# Nanobody design against a DUF504 domain-containing protein

A phenylalanine on a helix is the landmark of this site on the DUF504 domain-containing protein from the TACK group. Beside it lie the target's N-terminal loop and a strand near its C-terminus. The binder is a 126-residue nanobody (VHH). All structures and changes in binding described here are computed, and none has been checked by experiment.

Target sequence: MVFTIRNFLNMLKWSKKENPSKYRIIYLSRGAPNDREELTADAITGIYSRGFEYERRGKKVYIPYHRIIKIENIETGEIVYKSVKHLGKY

Starting nanobody: QVQLVESGGGLVQAGGSLRLSCAVSGRTFSNHPMGWFRQAPGKEREFVATIAGFGGSTLYADSVKGRFTISRDTAKNMVFLQMNSLKIEDTALYYCAVSELWLIENYDDESSYDYWGQGTQVTVSS

Predicted starting complex, target first:
């Protein structure tokens, strides 16, 4: 694997050239509307080997990378990542 | 409309070198993985090399590692393949490809790439 979701999230967090608030992460969340929830990447509080952590309504929430459905740039509409497992071929 | 045009192929003796170029037009792909695949007559198309859109990370097929170098010129929307120490087994039609996504799970899988060129022939003689 040449460039991973973890690599991308770390780049957003530590790069002075990118603005994390412009990137939306949509993940599988059973019971939520359409079984999905989302965050902007500026909400991320920790990036780990198999998932990331973010603050949602004052609580720490851990999301494994395999639950990510899509990552997109809100400003341009470009799709950074799309899960074949959850969405099929795009 | 996106077009990929490979060039630089030709006839070369074993042990020689060639440099392939791929010019991409119609859209800028500065954050997208770009790669090279090849197909010999009667065989399936196989992965050669890829370069990520971010950080310049690369991946090579074992059969070409150490001999081939992929590079890109993001400003010119181009990708290159420097092929050294060519072998008869490197004879193939070489294709350039680009992904619609910035991140893909299988960089060596042709199904991960969405735009393809017509190919440039490389023929290695003894």
């Amino acid at each position: 694997m040449v460039f991973t979701i973890r690599n991308f999230l770390n780049m957003l967090k530590w790069s002075k050239k990118e603005n994390p608030s412009k990137y939306r992460i949509i993940y599988l969340s059973r019971g939520a509307p359409n079984d999905r929830e989302e965050l902007t990447a500026d909400a991320i509080t920790g990036i780990y080997s198999r998932g990331f952590e973010y603050e949602r309504r004052g609580k720490k929430v851990y999301i494994p990378y395999h639950r990510i459905i899509k990552i997109e740039n809100i400003e341009t509409g470009e799709i950074v990542y799309k899960s074949v497992k959850h969405l099929g071929k795009y | 409309q996106v077009q990929l045009v490979e060039s630089g192929g030709g006839l070369v003796q074993a042990g020689g070198s060639l440099r392939l170029s791929c010019a991409v037009s119609g859209r800028t792909f500065s954050n997208h993985p770009m790669g090279w695949f090849r197909q010999a007559p009667g065989k399936e198309r196989e992965f050669v090399a890829t370069i990520a859109g971010f950080g310049g990370s690369t991946l090579y097929a074992d059969s070409v590692k150490g001999r081939f170098t992929i590079s890109r010129d993001t400003a010119k929307n181009m990708v290159f393949l420097q092929m050294n120490s060519l072998k008869i087994e490197d004879t193939a039609l070489y294709y350039c490809a680009v992904s619609e996504l910035w991140l893909i799970e299988n960089y060596d899988d042709e199904s991960s790439y969405d735009y393809w060129g017509q190919g440039t022939q490389v023929t290695v003689s003894s």

Numbering runs sequentially along each chain and follows no antibody scheme. In the starting model, CDR3 lies along the target strand at V80 and Y81, CDR2 meets the target's N-terminal region, and the CDR1 residues R27 and H32 form a salt bridge and a hydrogen bond, respectively, with target E78. Each step mutates the baseline, meaning the best design so far, and is compared with it.

## Step 1: E105W+D114V

E105W+D114V is expected to be a much weaker binder. In the baseline, CDR3 residue E105 rests against target Y81 and hydrogen-bonds to it, while D114 hydrogen-bonds to target Y90. Both carboxylates are lost, and the mutant has no reliable modelled pose. Either change could be responsible, and neither is kept.

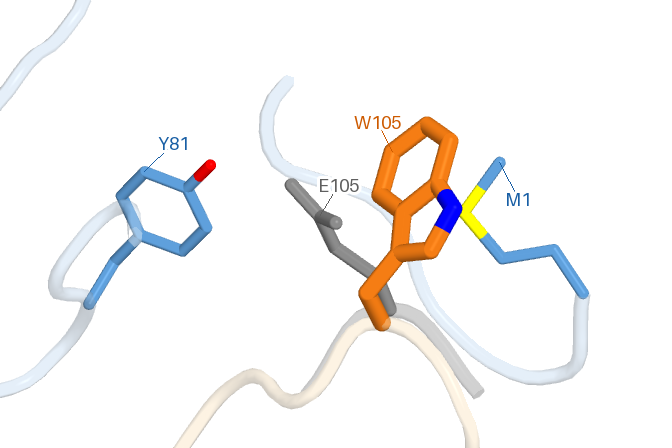
E105W near target M1 and Y81, with the old side chain in gray, the new one in orange and target residues in blue. In every panel, a dashed line is a polar contact in that particular model; the description keeps to bonds found in a majority of the models.

## Step 2: L103N

L103N is predicted to be very harmful. The CDR3 leucine nestles among target F3, T4, I5, F8, V80 and Y81, and its backbone hydrogen-bonds to that of V80. Asparagine is similar in size but polar, and burying its amide in this largely nonpolar pocket is probably costly. The complex cannot be modelled with confidence, and the leucine stays.

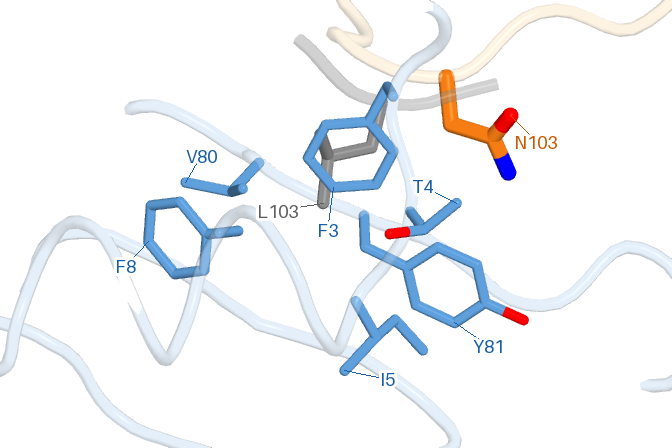
L103N with target F3, T4, I5, F8, V80 and Y81.

## Step 3: F54L+Y107I

With F54L+Y107I, the nanobody is expected to be a weaker binder. F54 in CDR2 covers target F3, F8 and M11, while Y107 in CDR3 touches target V2 and hydrogen-bonds to the F3 backbone. The replacements remain hydrophobic but lack rings, which may reduce coverage of this patch. No dependable pose is available to apportion the loss, and the pair is dropped.

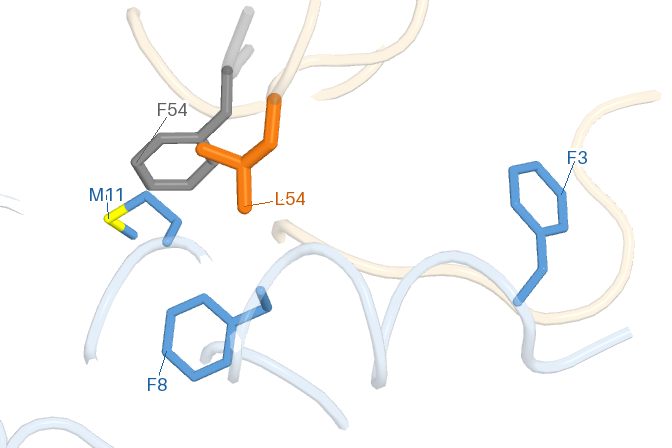
F54L beside target F3, F8 and M11.

## Step 4: L101N+Y107Q

The prediction for L101N+Y107Q is that it is harmful. CDR3 residue L101 lies against target I79 and K82, whose long hydrocarbon stem can partner a leucine. Amides here and at Y107 plausibly offer too little nonpolar surface, though the mutant's placement is too uncertain to tell. The baseline is unchanged.

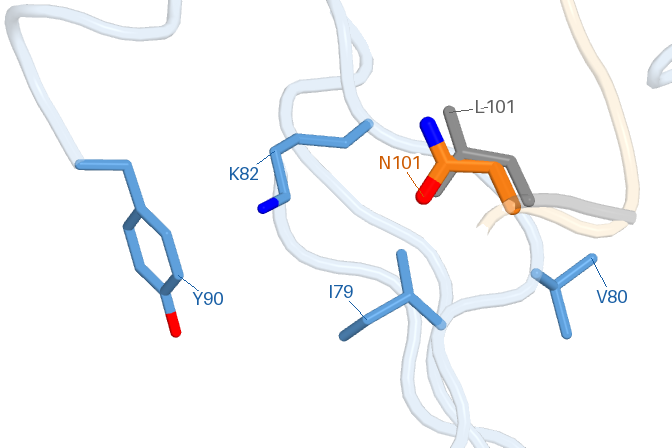
L101N with target I79, V80, K82 and Y90.

## Step 5: L103F

L103F is expected to be a far weaker binder and is rejected. Phenylalanine preserves the hydrophobic character of leucine, yet no convincing pose emerges. The pocket bounded by target F3, I5, F8 and Y81 may be too tight for a rigid ring, especially with the binder's backbone tied to V80.

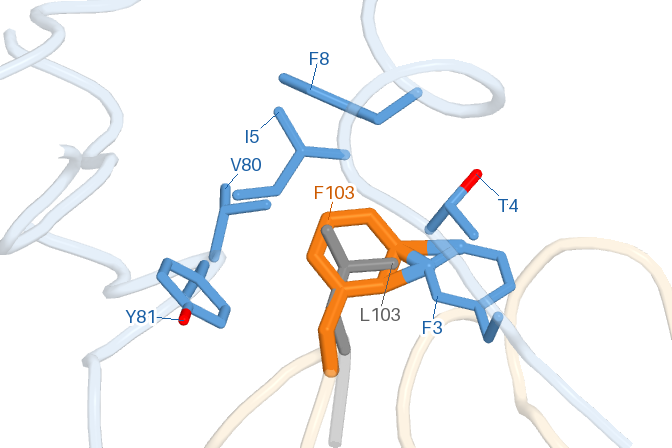
L103F among target F3, T4, I5, F8, V80 and Y81.

## Step 6: Y107V+D114W

Y107V+D114W is predicted to be harmful. Valine has much less reach than the tyrosine that meets target V2 and F3, and tryptophan replaces the aspartate bonded to target Y90. The new contacts cannot be read reliably, so the two effects remain entangled. Both mutations are set aside.

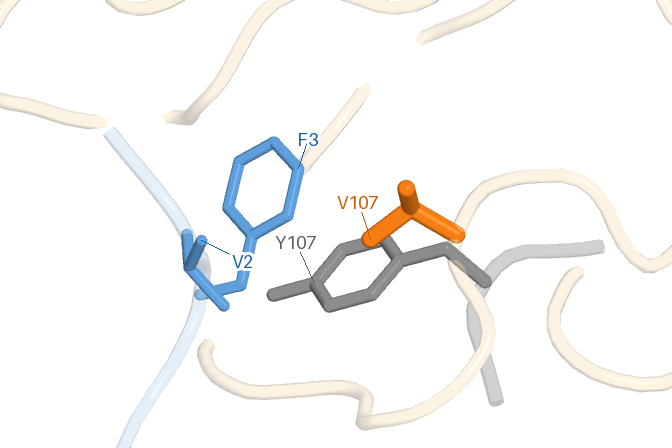
Y107V next to target V2 and F3.

## Step 7: E105F

A much weaker binder is expected from E105F. A phenyl ring could in principle stack on target Y81, but it cannot replace the glutamate's hydrogen bond, and the mutant finds no well-defined position on the target. This single change suggests that the site prefers a polar partner to added hydrophobic bulk. The baseline keeps E105.

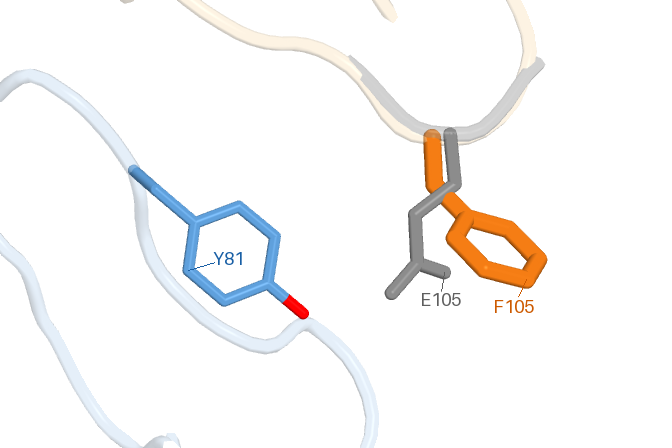
E105F beside target Y81.

## Step 8: A52S+E105G

A52S+E105G is predicted to be strongly harmful and is discarded. A52 in CDR2 only grazes target V2 and F3, and serine adds a hydroxyl there. Glycine removes the side chain that engages target Y81 and may loosen CDR3. Losing that side chain would fit step 7, but without a trustworthy pose or a separate test, A52S cannot be cleared.

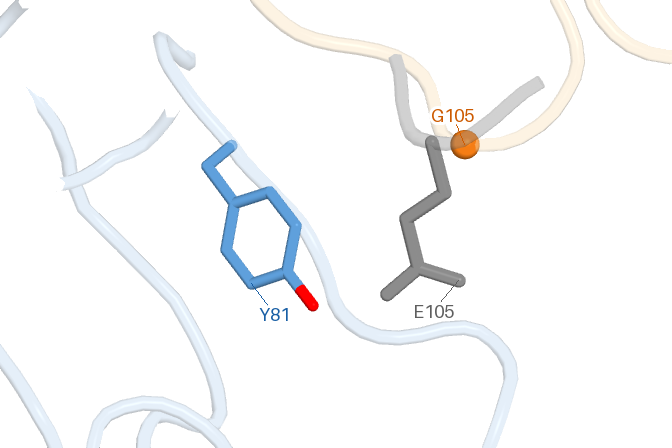
E105G near target Y81.

## Step 9: W102L

W102L is expected to make the nanobody a much weaker binder. The CDR3 tryptophan spans target F8, Y23, E78 and V80, and pairs with V80 through a backbone hydrogen bond. Leucine is probably too small to bridge helix and strands as the broad indole does. The modelled complex becomes unreliable, and W102 is retained.

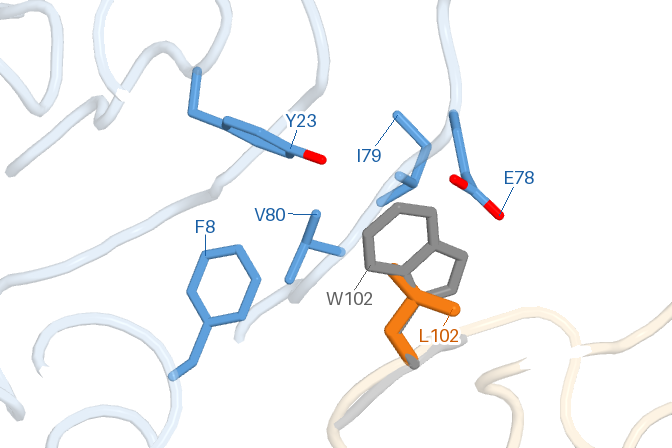
W102L with target F8, Y23, E78, I79 and V80.

## Step 10: E105D

E105D is expected to be a stronger binder and becomes the baseline. Like glutamate, aspartate sits against target Y81 and hydrogen-bonds to it. Elsewhere, binder F54 loses contact with target F8. These contacts do not explain the gain, although a shorter side chain may make the same bond while giving up less flexibility.

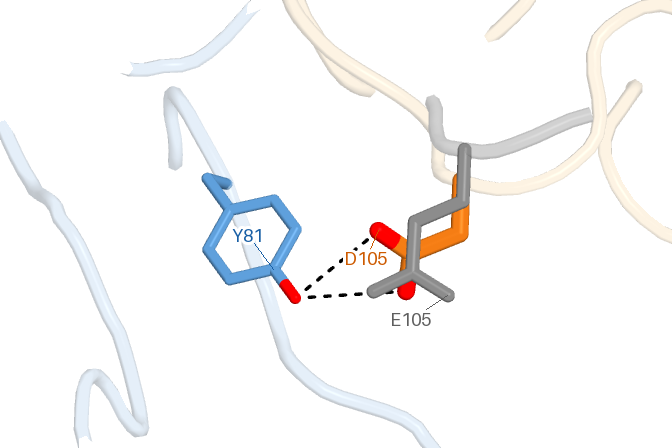
E105D against target Y81.

## Step 11: E110P

E110P is predicted to be harmless, with no clear benefit. Neither glutamate nor proline makes lasting contact with the target from this CDR3 position, which may be why the loop tolerates the restricted backbone. Binder A52 gains contact with target F3, but the mutation is not carried forward.

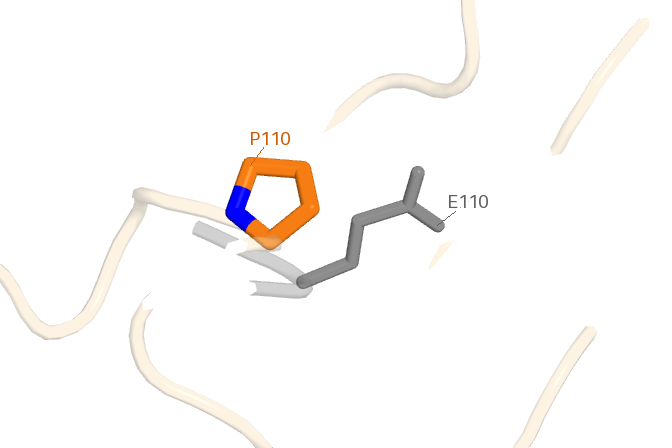
E110P, with no target residue close enough to be drawn.

## Step 12: L59V+L103G

For L59V+L103G, the expectation is a far weaker binder. Valine shortens the CDR2 side chain that leans on target V2, and glycine takes away the one filling the pocket around target I5 and F8. An empty pocket is a plausible cause, but the pose is uncertain and L59V is not tested alone. The E105D baseline stands.

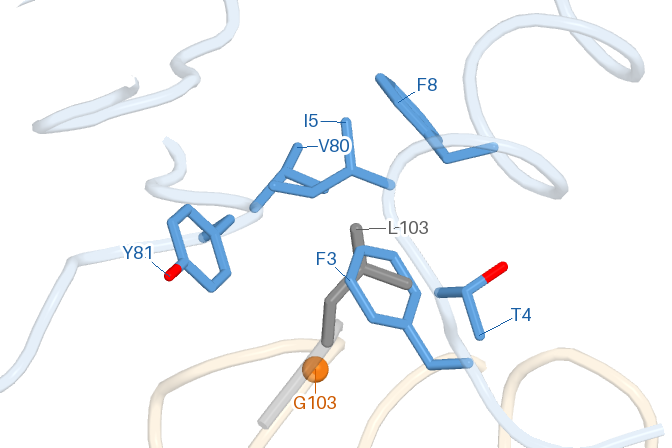
L103G with target F3, T4, I5, F8, V80 and Y81.

## Step 13: N106D+E110P

N106D+E110P is predicted to be neutral. Neither CDR3 position holds a persistent target contact before or after mutation. Since E110P alone also changes little, the added charge at position 106 appears to be tolerated. The pair is not adopted.

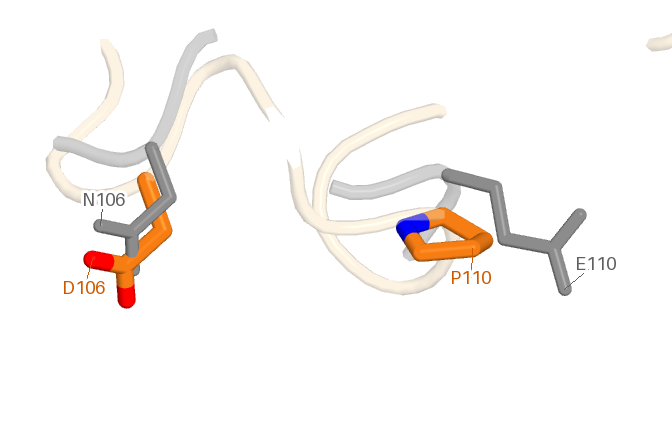
N106D+E110P, with no target residue near enough to be shown.

## Step 14: F54G

F54G is expected to be a weaker binder and is left behind. Glycine gives up the ring's contacts with target F3 and M11, and binder S57 and L59 also come away from target V2. A new hydrogen bond from binder D105 to the target V84 backbone does not make up the difference. The ring seems to help seat the rest of CDR2.

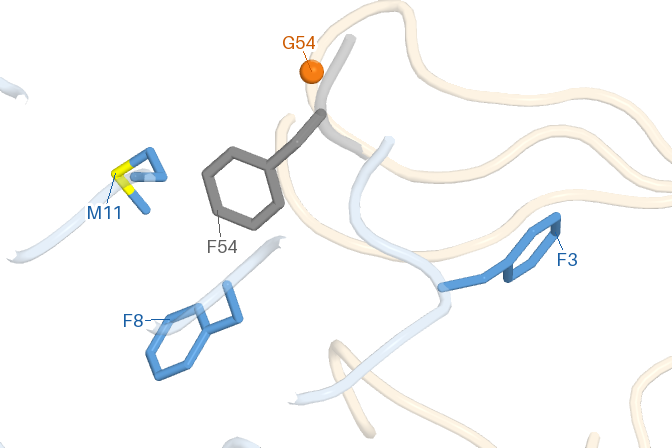
F54G near target F3, F8 and M11.

## Step 15: Y107K

Y107K is predicted to be harmful, so the tyrosine stays. Lysine merely brushes target T4, losing both the V2 contact and the hydrogen bond to the F3 backbone. Binder F54 shifts from target F3 to F8, and S57 and L59 let go of V2, while R27 gains a salt bridge to target E78 relative to the baseline. Tyrosine apparently helps hold the target's N-terminal loop against CDR2, consistent with the predicted losses in the paired mutants carrying isoleucine, glutamine or valine here.

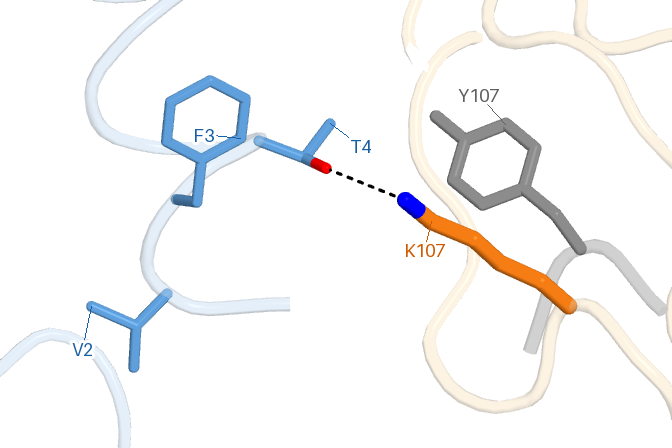
Y107K with target V2, F3 and T4.

## Step 16: L103V+N106D

L103V+N106D is expected to be a stronger binder and becomes the baseline. V103 still contacts target F3, T4, I5, F8 and Y81. It no longer packs against V80 but keeps the backbone hydrogen bond to it. D106, like N106, has no stable target contact.

Valine is compact, nonpolar and suited to strand-like backbones, so it may fit where asparagine, phenylalanine and glycine do not. Step 13 hints that N106D contributes little, but neither mutation is tested alone, so the gain belongs to the pair.

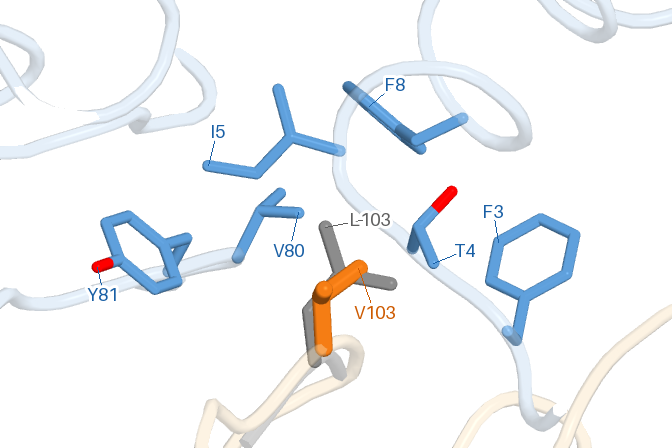
L103V among target F3, T4, I5, F8, V80 and Y81.

## The resulting design

The best design is L103V+E105D+N106D. It is expected to be a much stronger binder than the starting nanobody, and its modelled interface is of moderate confidence.

Final nanobody: QVQLVESGGGLVQAGGSLRLSCAVSGRTFSNHPMGWFRQAPGKEREFVATIAGFGGSTLYADSVKGRFTISRDTAKNMVFLQMNSLKIEDTALYYCAVSELWVIDDYDDESSYDYWGQGTQVTVSS

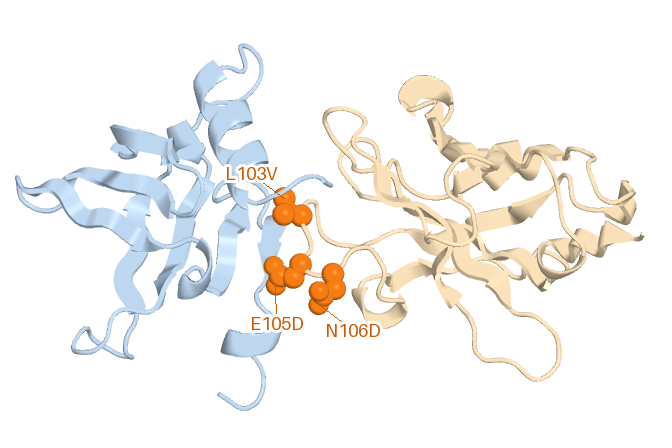
The whole final complex, with the target in pale blue, the binder in pale orange and side chains that differ from the start as orange spheres.

## What this target wants from a binder

The predictions favor a CDR3 that pairs with the backbone of target V80 through binder positions 102 and 103. Position 102 does best with a broad aromatic, the tryptophan reaching target F8 and Y23. Position 103 suits a modest aliphatic side chain, leucine or the valine of the best design. At 105, the preference is for a carboxylate bonded to target Y81, with aspartate ahead of glutamate.

Around this core, the models favor keeping the rings of F54 and Y107 against the target's N-terminal region. Binder L101 on target I79 and K82, and R27 and H32 at target E78, complete the modelled interface, though none is tested alone. Positions 106 and 110 appear tolerant of the changes tried.

The predictions argue against a polar, aromatic or missing side chain at 103, an aromatic or glycine at 105, shrinking W102, and removing the rings at 54 or 107.